Biochemist: The target is an allophanate hydrolase-related protein from Actinomycetes: MGVFTQRGSSPVPPFASVTDATFLGPVRTAPRYRFWSFRDEFPGLEAVDADGWSVPGELYAVSYVVLRDRLLPLEPPELELSVIELADGSGSLSMRVRANVLAGAVEIRHPDGWLGHLAARNGS

The starting antibody Fv, numbered sequentially along each chain, is: VH: EVQLLESGPGLVKPSQTLSLTCTVSGGSVSSRAYAWSWIRQHPGKGLEWIGYILYKGITEYNPSLKSRVAMSVDTSKNQFSLTLSSVTAADTAVYYCARMNRYSGTISIWGQGTLVTVSS VL: DIQMTQSPSSLSASVGDRVTIACRASQSIVYFLNWYQQKPGKAPKLLIYAAIFLHSGVPSRFSGSGSGTDFTLTISSVRPEDFATYFCQQVFDWSLTFGQGTKVDIK

The two are predicted to dock like this:
Amino acid sequence: MGVFTQRGSSPVPPFASVTDATFLGPVRTAPRYRFWSFRDEFPGLEAVDADGWSVPGELYAVSYVVLRDRLLPLEPPELELSVIELADGSGSLSMRVRANVLAGAVEIRHPDGWLGHLAARNGS
Amino acid sequence: EVQLLESGPGLVKPSQTLSLTCTVSGGSVSSRAYAWSWIRQHPGKGLEWIGYILYKGITEYNPSLKSRVAMSVDTSKNQFSLTLSSVTAADTAVYYCARMNRYSGTISIWGQGTLVTVSS
Amino acid sequence: DIQMTQSPSSLSASVGDRVTIACRASQSIVYFLNWYQQKPGKAPKLLIYAAIFLHSGVPSRFSGSGSGTDFTLTISSVRPEDFATYFCQQVFDWSLTFGQGTKVDIK
């Protein structure tokens, strides 16, 4: 099984503390997602019917026990576990925005995704 | 603006327990986005990660220290703490508390550091 | 633990020099590497994350490169405020290992 995370958004503590989490490489979503920053603390995916793009991220293999006990309890209330489509047409688990949480969120349009967005703040 | 400040005794006798507290201002120790870390630096040497504590008290410790380390969070005081038991002179170091962002793997906010000397 | 080895341990440079610092991991850490700057008596400051991205407010004369096991921090034209000690850190696994540091001194 795979868990897609946003590029460079690997939460080092949870993945680093799990010996059976395996990094499978960088990936991109299908071009059907928008991408949002919540207070520049964490990002989230929004599935859309039009005007989406291929968001960069990272794919990991984890067990369902790790997902249940180490990953999901730490996720913010704005996000929920969902199945998303990757650029190659396959499916993966990832964190998607819940309904009605986007007030105050800032859309990420940076081609390098989360890490690029953070680096570009304040004209860096 | 988030700031971190270490507090605790600067001198600890061998075999005793070193206790440090980090006070967080301008942010919440309960945030799910962060891991609250302790890092130390021996005199004239490099940095050594000690451990971190996450939302709901999930901890991870450096294995070389794990048998002697404990960490906790006090949400009412907006603080997180470190204890290191059975100290020796080898534990003399500057101790930093730090905030690690779980979604970038970065430590961009550090306390000023506090020197702890282990001596008779 | 993943061991992080920096080279050189120290170097001397004149203002305006190009400075390069190497960091080698004992196993692949992909791109999960950070660089920090530390001045005497101060906490480290984050410079670069994920091997190549500049942290907010870091001058563009700093750059990072590399992936896998071999990484480089470059200062394109060193300034007086850049004389400091530099550390790499792997964030690939839980051990969060730092390199031993590279001191950059004025010549």
């Amino acid at each position: 099984m795979g868990v897609f995370t946003q590029r460079g958004s690997s939460p080092v503590p949870p993945f680093a503390s799990v010996t059976d989490a395996t990094f499978l490489g960088p990936v991109r979503t299908a071009p059907r997602y928008r991408f949002w920053s919540f207070r520049d603390e964490f990002p989230g995916l929004e599935a859309v019917d039009a005007d989406g793009w291929s968001v960069p991220g990272e794919l990991y293999a984890v067990s369902y026990v790790v997902l249940r006990d180490r990953l999901l309890p730490l996720e913010p209330p704005e996000l929920e576990l969902s199945v998303i489509e990757l650029a190659d047409g396959s499916g993966s688990l990832s964190m998607r925005v819940r309904a009605n949480v986007l007030a105050g969120a800032v859309e990420i349009r940076h081609p390098d995704g989360w890490l690029g967005h953070l680096a570009a703040r304040n004209g860096s | 603006e988030v700031q971190l400040l270490e507090s605790g005794p600067g001198l600890v006798k061998p075999s005793q327990t070193l206790s440090l507290t980090c006070t967080v201002s301008g942010g919440s120790v309960s945030s799910r986005a962060y891991a609250w870390s302790w890092i130390r630096q021996h005199p004239g040497k490099g940095l050594e990660w000690i451990g971190y504590i996450l939302y709901k008290g999930i901890t991870e410790y450096n294995p070389s220290l794990k048998s002697r380390v404990a960490m906790s969070v006090d949400t009412s005081k907006n603080q997180f703490s470190l204890t290191l038991s059975s100290v020796t002179a080898a534990d003399t170091a500057v101790y930093y508390c730090a905030r690690m962002n779980r979604y970038s793997g970065t430590i961009s906010i550090w306390g000023q550091g506090t020197l702890v000397t282990v001596s008779s | 633990d993943i061991q992080m080895t920096q080279s050189p341990s120290s170097l001397s440079a004149s203002v305006g020099d190009r400075v390069t610092i190497a960091c080698r991991a004992s196993q692949s850490i992909v791109y999960f590497l950070n660089w920090y700057q530390q001045k005497p008596g101060k906490a480290p400051k984050l410079l670069i994350y994920a091997a190549i991205f500049l942290h907010s407010g870091v001058p563009s004369r700093f750059s990072g490169s590399g992936s896998g096991t071999d990484f480089t921090l470059t200062i394109s034209s060193v300034r007086p405020e850049d004389f400091a000690t530099y550390f790499c850190q792997q964030v690939f696994d839980w051990s969060l290992t730092f390199g031993q540091g590279t001191k950059v001194d004025i010549k």

Structural biologist: Every structure and outcome here is computed, and none comes from measured binding.

Biochemist: In the first trial, is the VL W94Y variant predicted to bind more strongly or more weakly than the starting design?

Structural biologist: Neither, it is about on par. In CDR-L3, tryptophan rests against target A16 and S17, while tyrosine keeps only S17. VH Y34 also loses its hydrogen bond to target E41, apparently at little cost. The starting design remains the current lead.

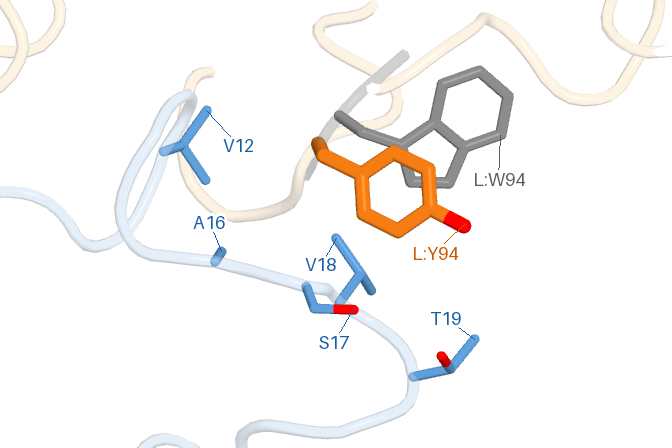
VL W94Y near target A16 and S17, with the old side chain gray, the new one orange and target residues blue. Only one of the repeated predictions is pictured each time, with dashes for its possible hydrogen bonds; the text counts only contacts that most of the models share.

Biochemist: Is it true that VH Y34L would leave binding unaffected?

Structural biologist: No, predicted binding drops sharply. This CDR-H1 tyrosine packs against and hydrogen-bonds to target E41, whereas leucine makes no lasting contact. VL Y49 also loses a hydrogen bond to the target's L115 backbone. The E41 bond alone is unlikely to explain the drop, since the previous trial lost it too.

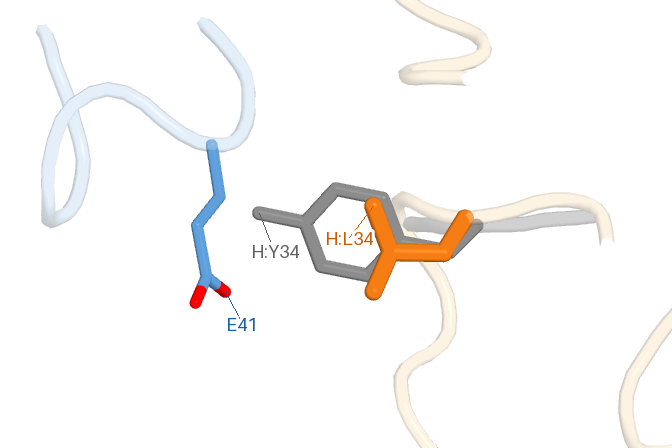
VH Y34L beside target E41.

Biochemist: Does VH Y55Q leave binding intact?

Structural biologist: No, it severely impairs modelled binding. The CDR-H2 tyrosine only grazes target P73 and L74, and glutamine still grazes L74. Nearby contacts shift, but they don't explain so large a loss. The ring may support the surrounding loops.

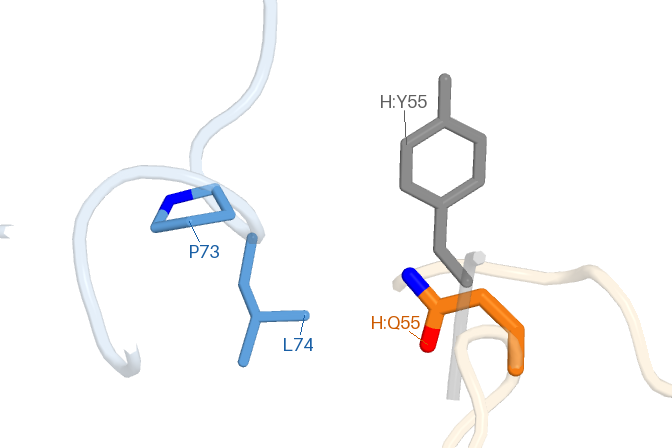
VH Y55Q near target P73 and L74.

Biochemist: Does VH Y103V improve recognition of the target?

Structural biologist: No, predicted recognition is far worse. This CDR-H3 tyrosine packs against target S9, F42, P43 and W114. Its hydroxyl hydrogen-bonds to target E75, and its backbone to S9 and W114. With valine, no reliable binding arrangement emerges, suggesting that a short, branched side chain cannot replace this anchor.

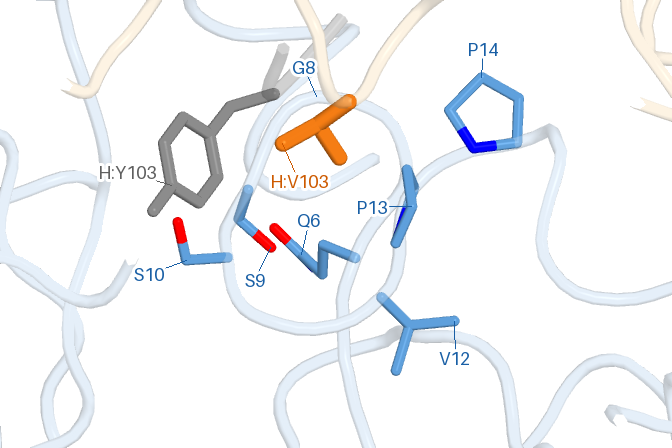
VH Y103V beside the target loop containing G8, S9 and S10.

Biochemist: Do VH G105S and VL F53Y together give better affinity than the current lead has?

Structural biologist: Yes, better predicted affinity. In CDR-L2, VL Y53 keeps phenylalanine's packing on target D112, L115, G116 and A119, and its hydroxyl adds a hydrogen bond to D112. In CDR-H3, glycine only brushed target V12, while serine lightly touches G8, S9, S10 and P13. Either mutation could be responsible, and both enter the current lead.

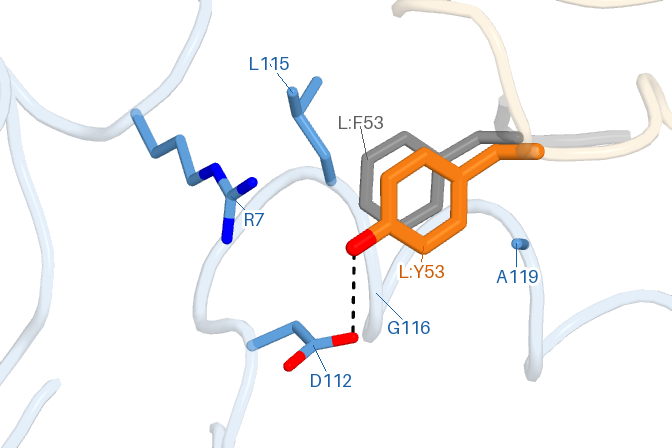
VL F53Y near target D112, L115, G116 and A119.

Biochemist: Is the VH T59Q variant a stronger or weaker binder than this new lead?

Structural biologist: Neither, the prediction is about level. The CDR-H2 threonine hardly reaches target R70, and glutamine has no persistent contact, so the position seems peripheral. The mutation is not kept.

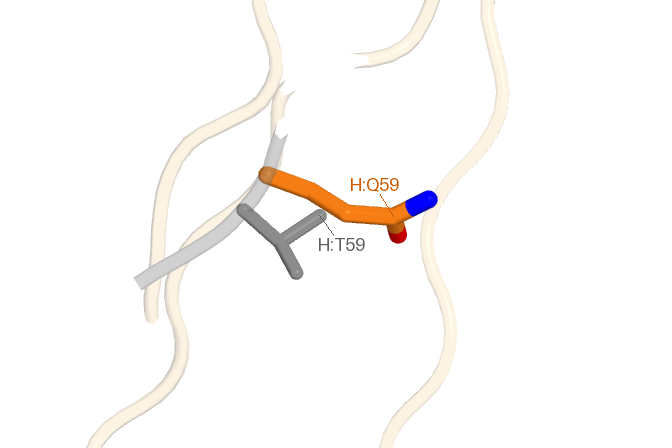
VH T59Q, with no target residue close enough to be drawn.

Biochemist: Would VH Y34A with VH R102S leave binding unaffected?

Structural biologist: No, computed binding drops. Alanine gives up the hydrogen bond to target E41. In CDR-H3, arginine packed against target L74, while serine contacts P11 instead. Both side chains shrink, and their effects can't be separated.

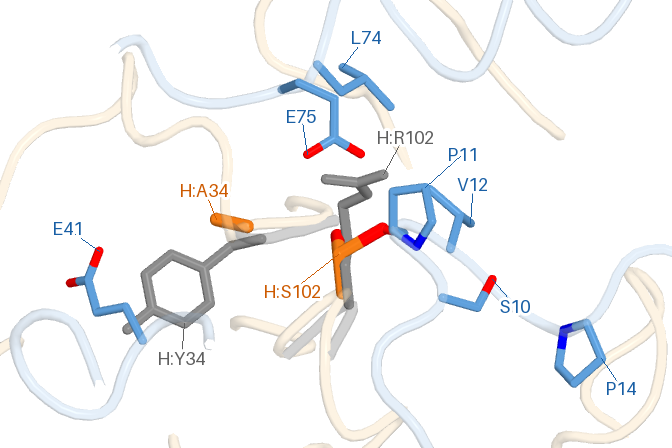
VH R102S and VH Y34A near target P11, E41 and L74.

Biochemist: Does VH Y34N leave binding intact?

Structural biologist: Yes, it is essentially untouched in the prediction, although asparagine loses the bond to target E41 and makes no stable contact. That bond therefore looks dispensable. A small polar group may suit this spot better than leucine, though that trial used an earlier lead. Tyrosine stays.

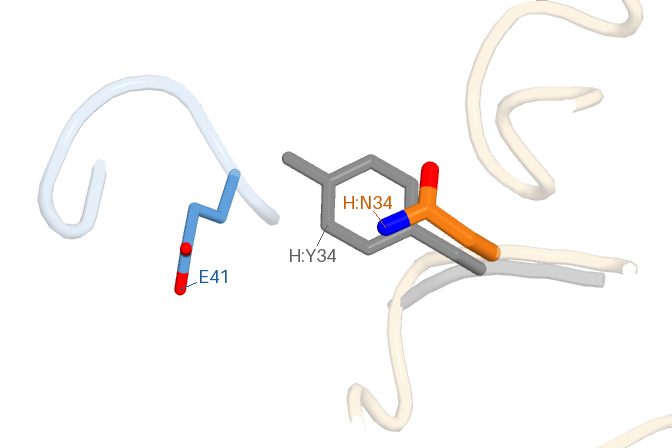
VH Y34N beside target E41.

Biochemist: Do VH Y34H and VH Y103E improve recognition?

Structural biologist: No, modelled recognition worsens greatly. Histidine loses the bond to target E41. Glutamate still lies against target F42, P43 and W114, but the backbone hydrogen bond to W114 is gone. A negative charge plausibly suits this nonpolar patch flanked by acidic residues poorly, though the pair prevents assigning blame.

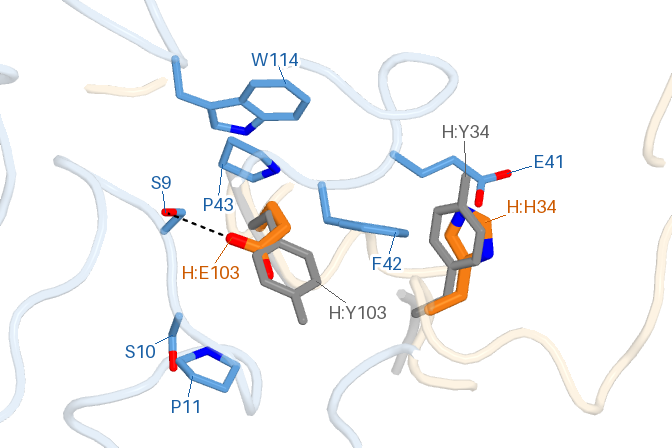
VH Y103E and VH Y34H near target E41, F42, P43 and W114.

Biochemist: Do VH Y55G and VH Y103P give better affinity than the current lead has?

Structural biologist: No, far poorer predicted affinity, with no dependable placement on the target. Glycine removes the ring beside target L74. Proline removes the one against target F42, P43 and W114, and also lacks a backbone NH. Each position has already proved sensitive alone, so either mutation could be damaging.

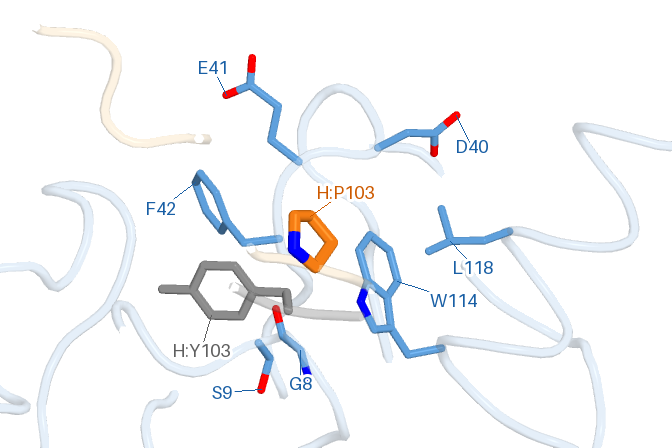
VH Y103P near target E41, F42 and W114.

Biochemist: Is the variant with VH S105T and VL S56P a stronger or weaker binder?

Structural biologist: Neither, it is predicted to be about on par. Threonine, small and polar like serine, still brushes target S10 and P13. At VL position 56, proline trades serine's hydrogen bond to target N122 for packing on R121. Neither mutation is carried forward.

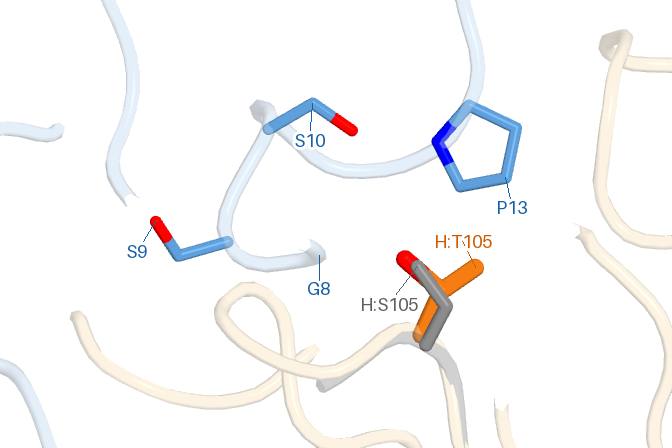
VH S105T near target G8, S9, S10 and P13.

Biochemist: Is it true that VL V30R would leave binding unaffected?

Structural biologist: No, predicted binding rises. In CDR-L1, valine only packed against target F23. Arginine keeps that contact and adds a salt bridge to target E58 and a hydrogen bond to Y60. Its long stem and charged tip seem well matched to these aromatic and acidic strand residues. Neighboring VL Y31 and F32 gain contacts with the target's N-terminal loop, while VH E60 loses its salt bridge to target R70. The mutation joins the current lead.

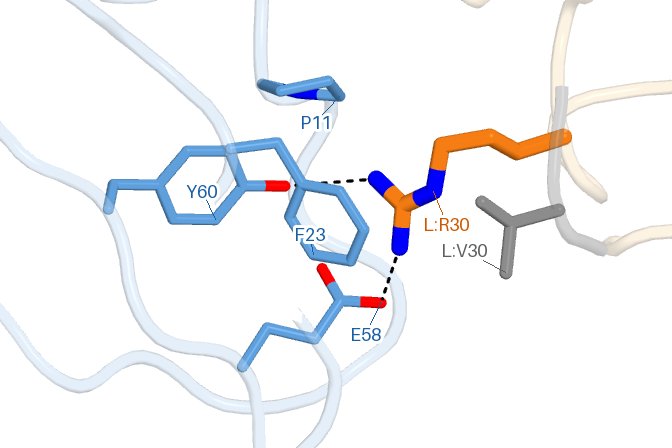
VL V30R near target F23, E58 and Y60.

Biochemist: Does VL R30L then leave binding intact?

Structural biologist: No, it badly impairs computed binding. Leucine retains packing on target F23 but cannot bond to E58 or Y60. VH Y103 and S105 also lose hydrogen bonds to the target's S9 and G8, respectively. The salt bridge to target R70 returns without rescuing it. As with valine, nonpolar contact alone appears to offer less than arginine does.

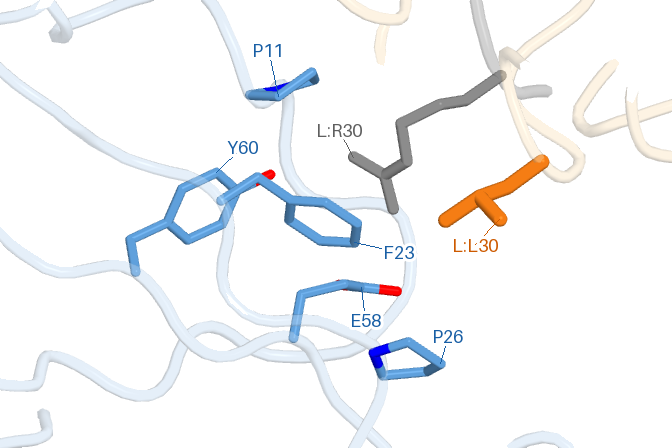
VL R30L near target F23, E58 and Y60.

Biochemist: Does VH Y34R improve recognition?

Structural biologist: No, predicted recognition worsens. Arginine packs against target E41 but loses tyrosine's hydrogen bond and forms no salt bridge. VL F32 also loses contact with target S9. Placing a positive charge near an acid is evidently not enough, perhaps because the geometry is unsuitable.

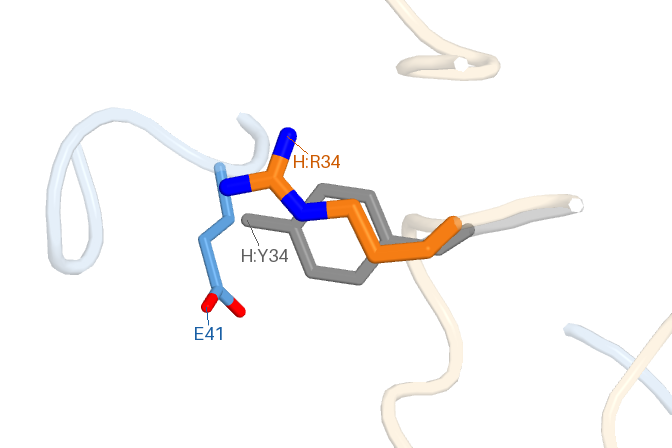
VH Y34R beside target E41.

Biochemist: Do VH Y103T and VL Y31F give better affinity than the current lead has?

Structural biologist: No, modelled affinity is far poorer. Threonine still contacts target F42 and W114 and makes new hydrogen bonds, but loses S9, P43 and E75. In CDR-L1, phenylalanine lacks the hydroxyl of VL Y31. The hydrogen bonds to target E58 and the G8 backbone disappear, as does packing on R7. Both mutations may contribute.

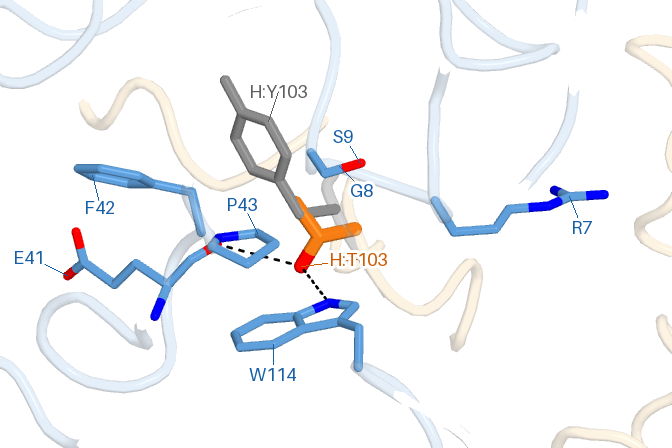
VH Y103T near target S9, F42, P43 and W114.

Biochemist: Is the variant with VH R102M and VL Y49V a stronger or weaker binder?

Structural biologist: Weaker, by the prediction. Methionine leaves target L74, packing on P13 and forming a backbone hydrogen bond with S10. The framework tyrosine VL Y49 packed on target L115 and hydrogen-bonded to the A119 backbone, whereas valine only skims L115. The new contacts apparently don't compensate, though neither mutation is isolated.

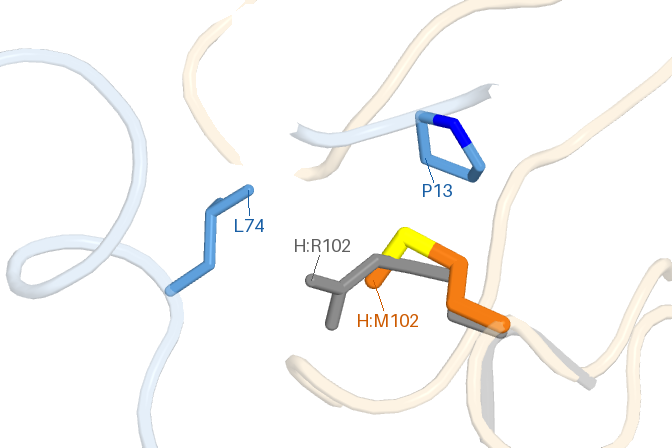
VH R102M near target P13 and L74.

Biochemist: Which design is best overall?

Structural biologist: The one carrying VH G105S, VL F53Y and VL V30R, which is predicted to bind far better than the start: VH: EVQLLESGPGLVKPSQTLSLTCTVSGGSVSSRAYAWSWIRQHPGKGLEWIGYILYKGITEYNPSLKSRVAMSVDTSKNQFSLTLSSVTAADTAVYYCARMNRYSSTISIWGQGTLVTVSS VL: DIQMTQSPSSLSASVGDRVTIACRASQSIRYFLNWYQQKPGKAPKLLIYAAIYLHSGVPSRFSGSGSGTDFTLTISSVRPEDFATYFCQQVFDWSLTFGQGTKVDIK

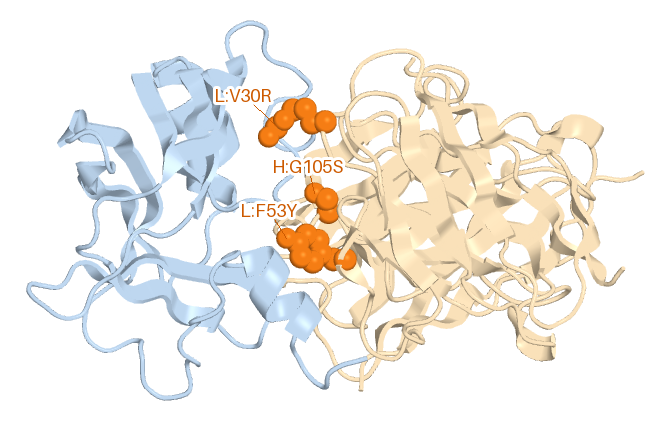
The final complex, with the target pale blue, the binder pale orange and side chains that differ from the start as orange spheres.

Biochemist: What does this target want from a binder?

Structural biologist: The predictions favor tyrosine at VH 103, against target F42, P43 and W114, and arginine at VL 30, spanning target F23, E58 and Y60. They also favor keeping VH Y55, despite its sparse contacts.

The support for other positions comes from paired mutations. It points to tyrosines at VL 49 and 53 along the target's L115 to A119 helix and nearby D112, tyrosine at VL 31 for target E58, and arginine at VH 102 against target L74. A small polar residue at VH 105 seems to suit the target's G8 to S10 loop.

VH 34 accepts tyrosine or asparagine, while VH 59 and VL 94 tolerate the substitutions tried. The predictions argue against leucine or arginine at VH 34, leucine at VL 30, and giving up the aromatic rings at VH 55 and 103.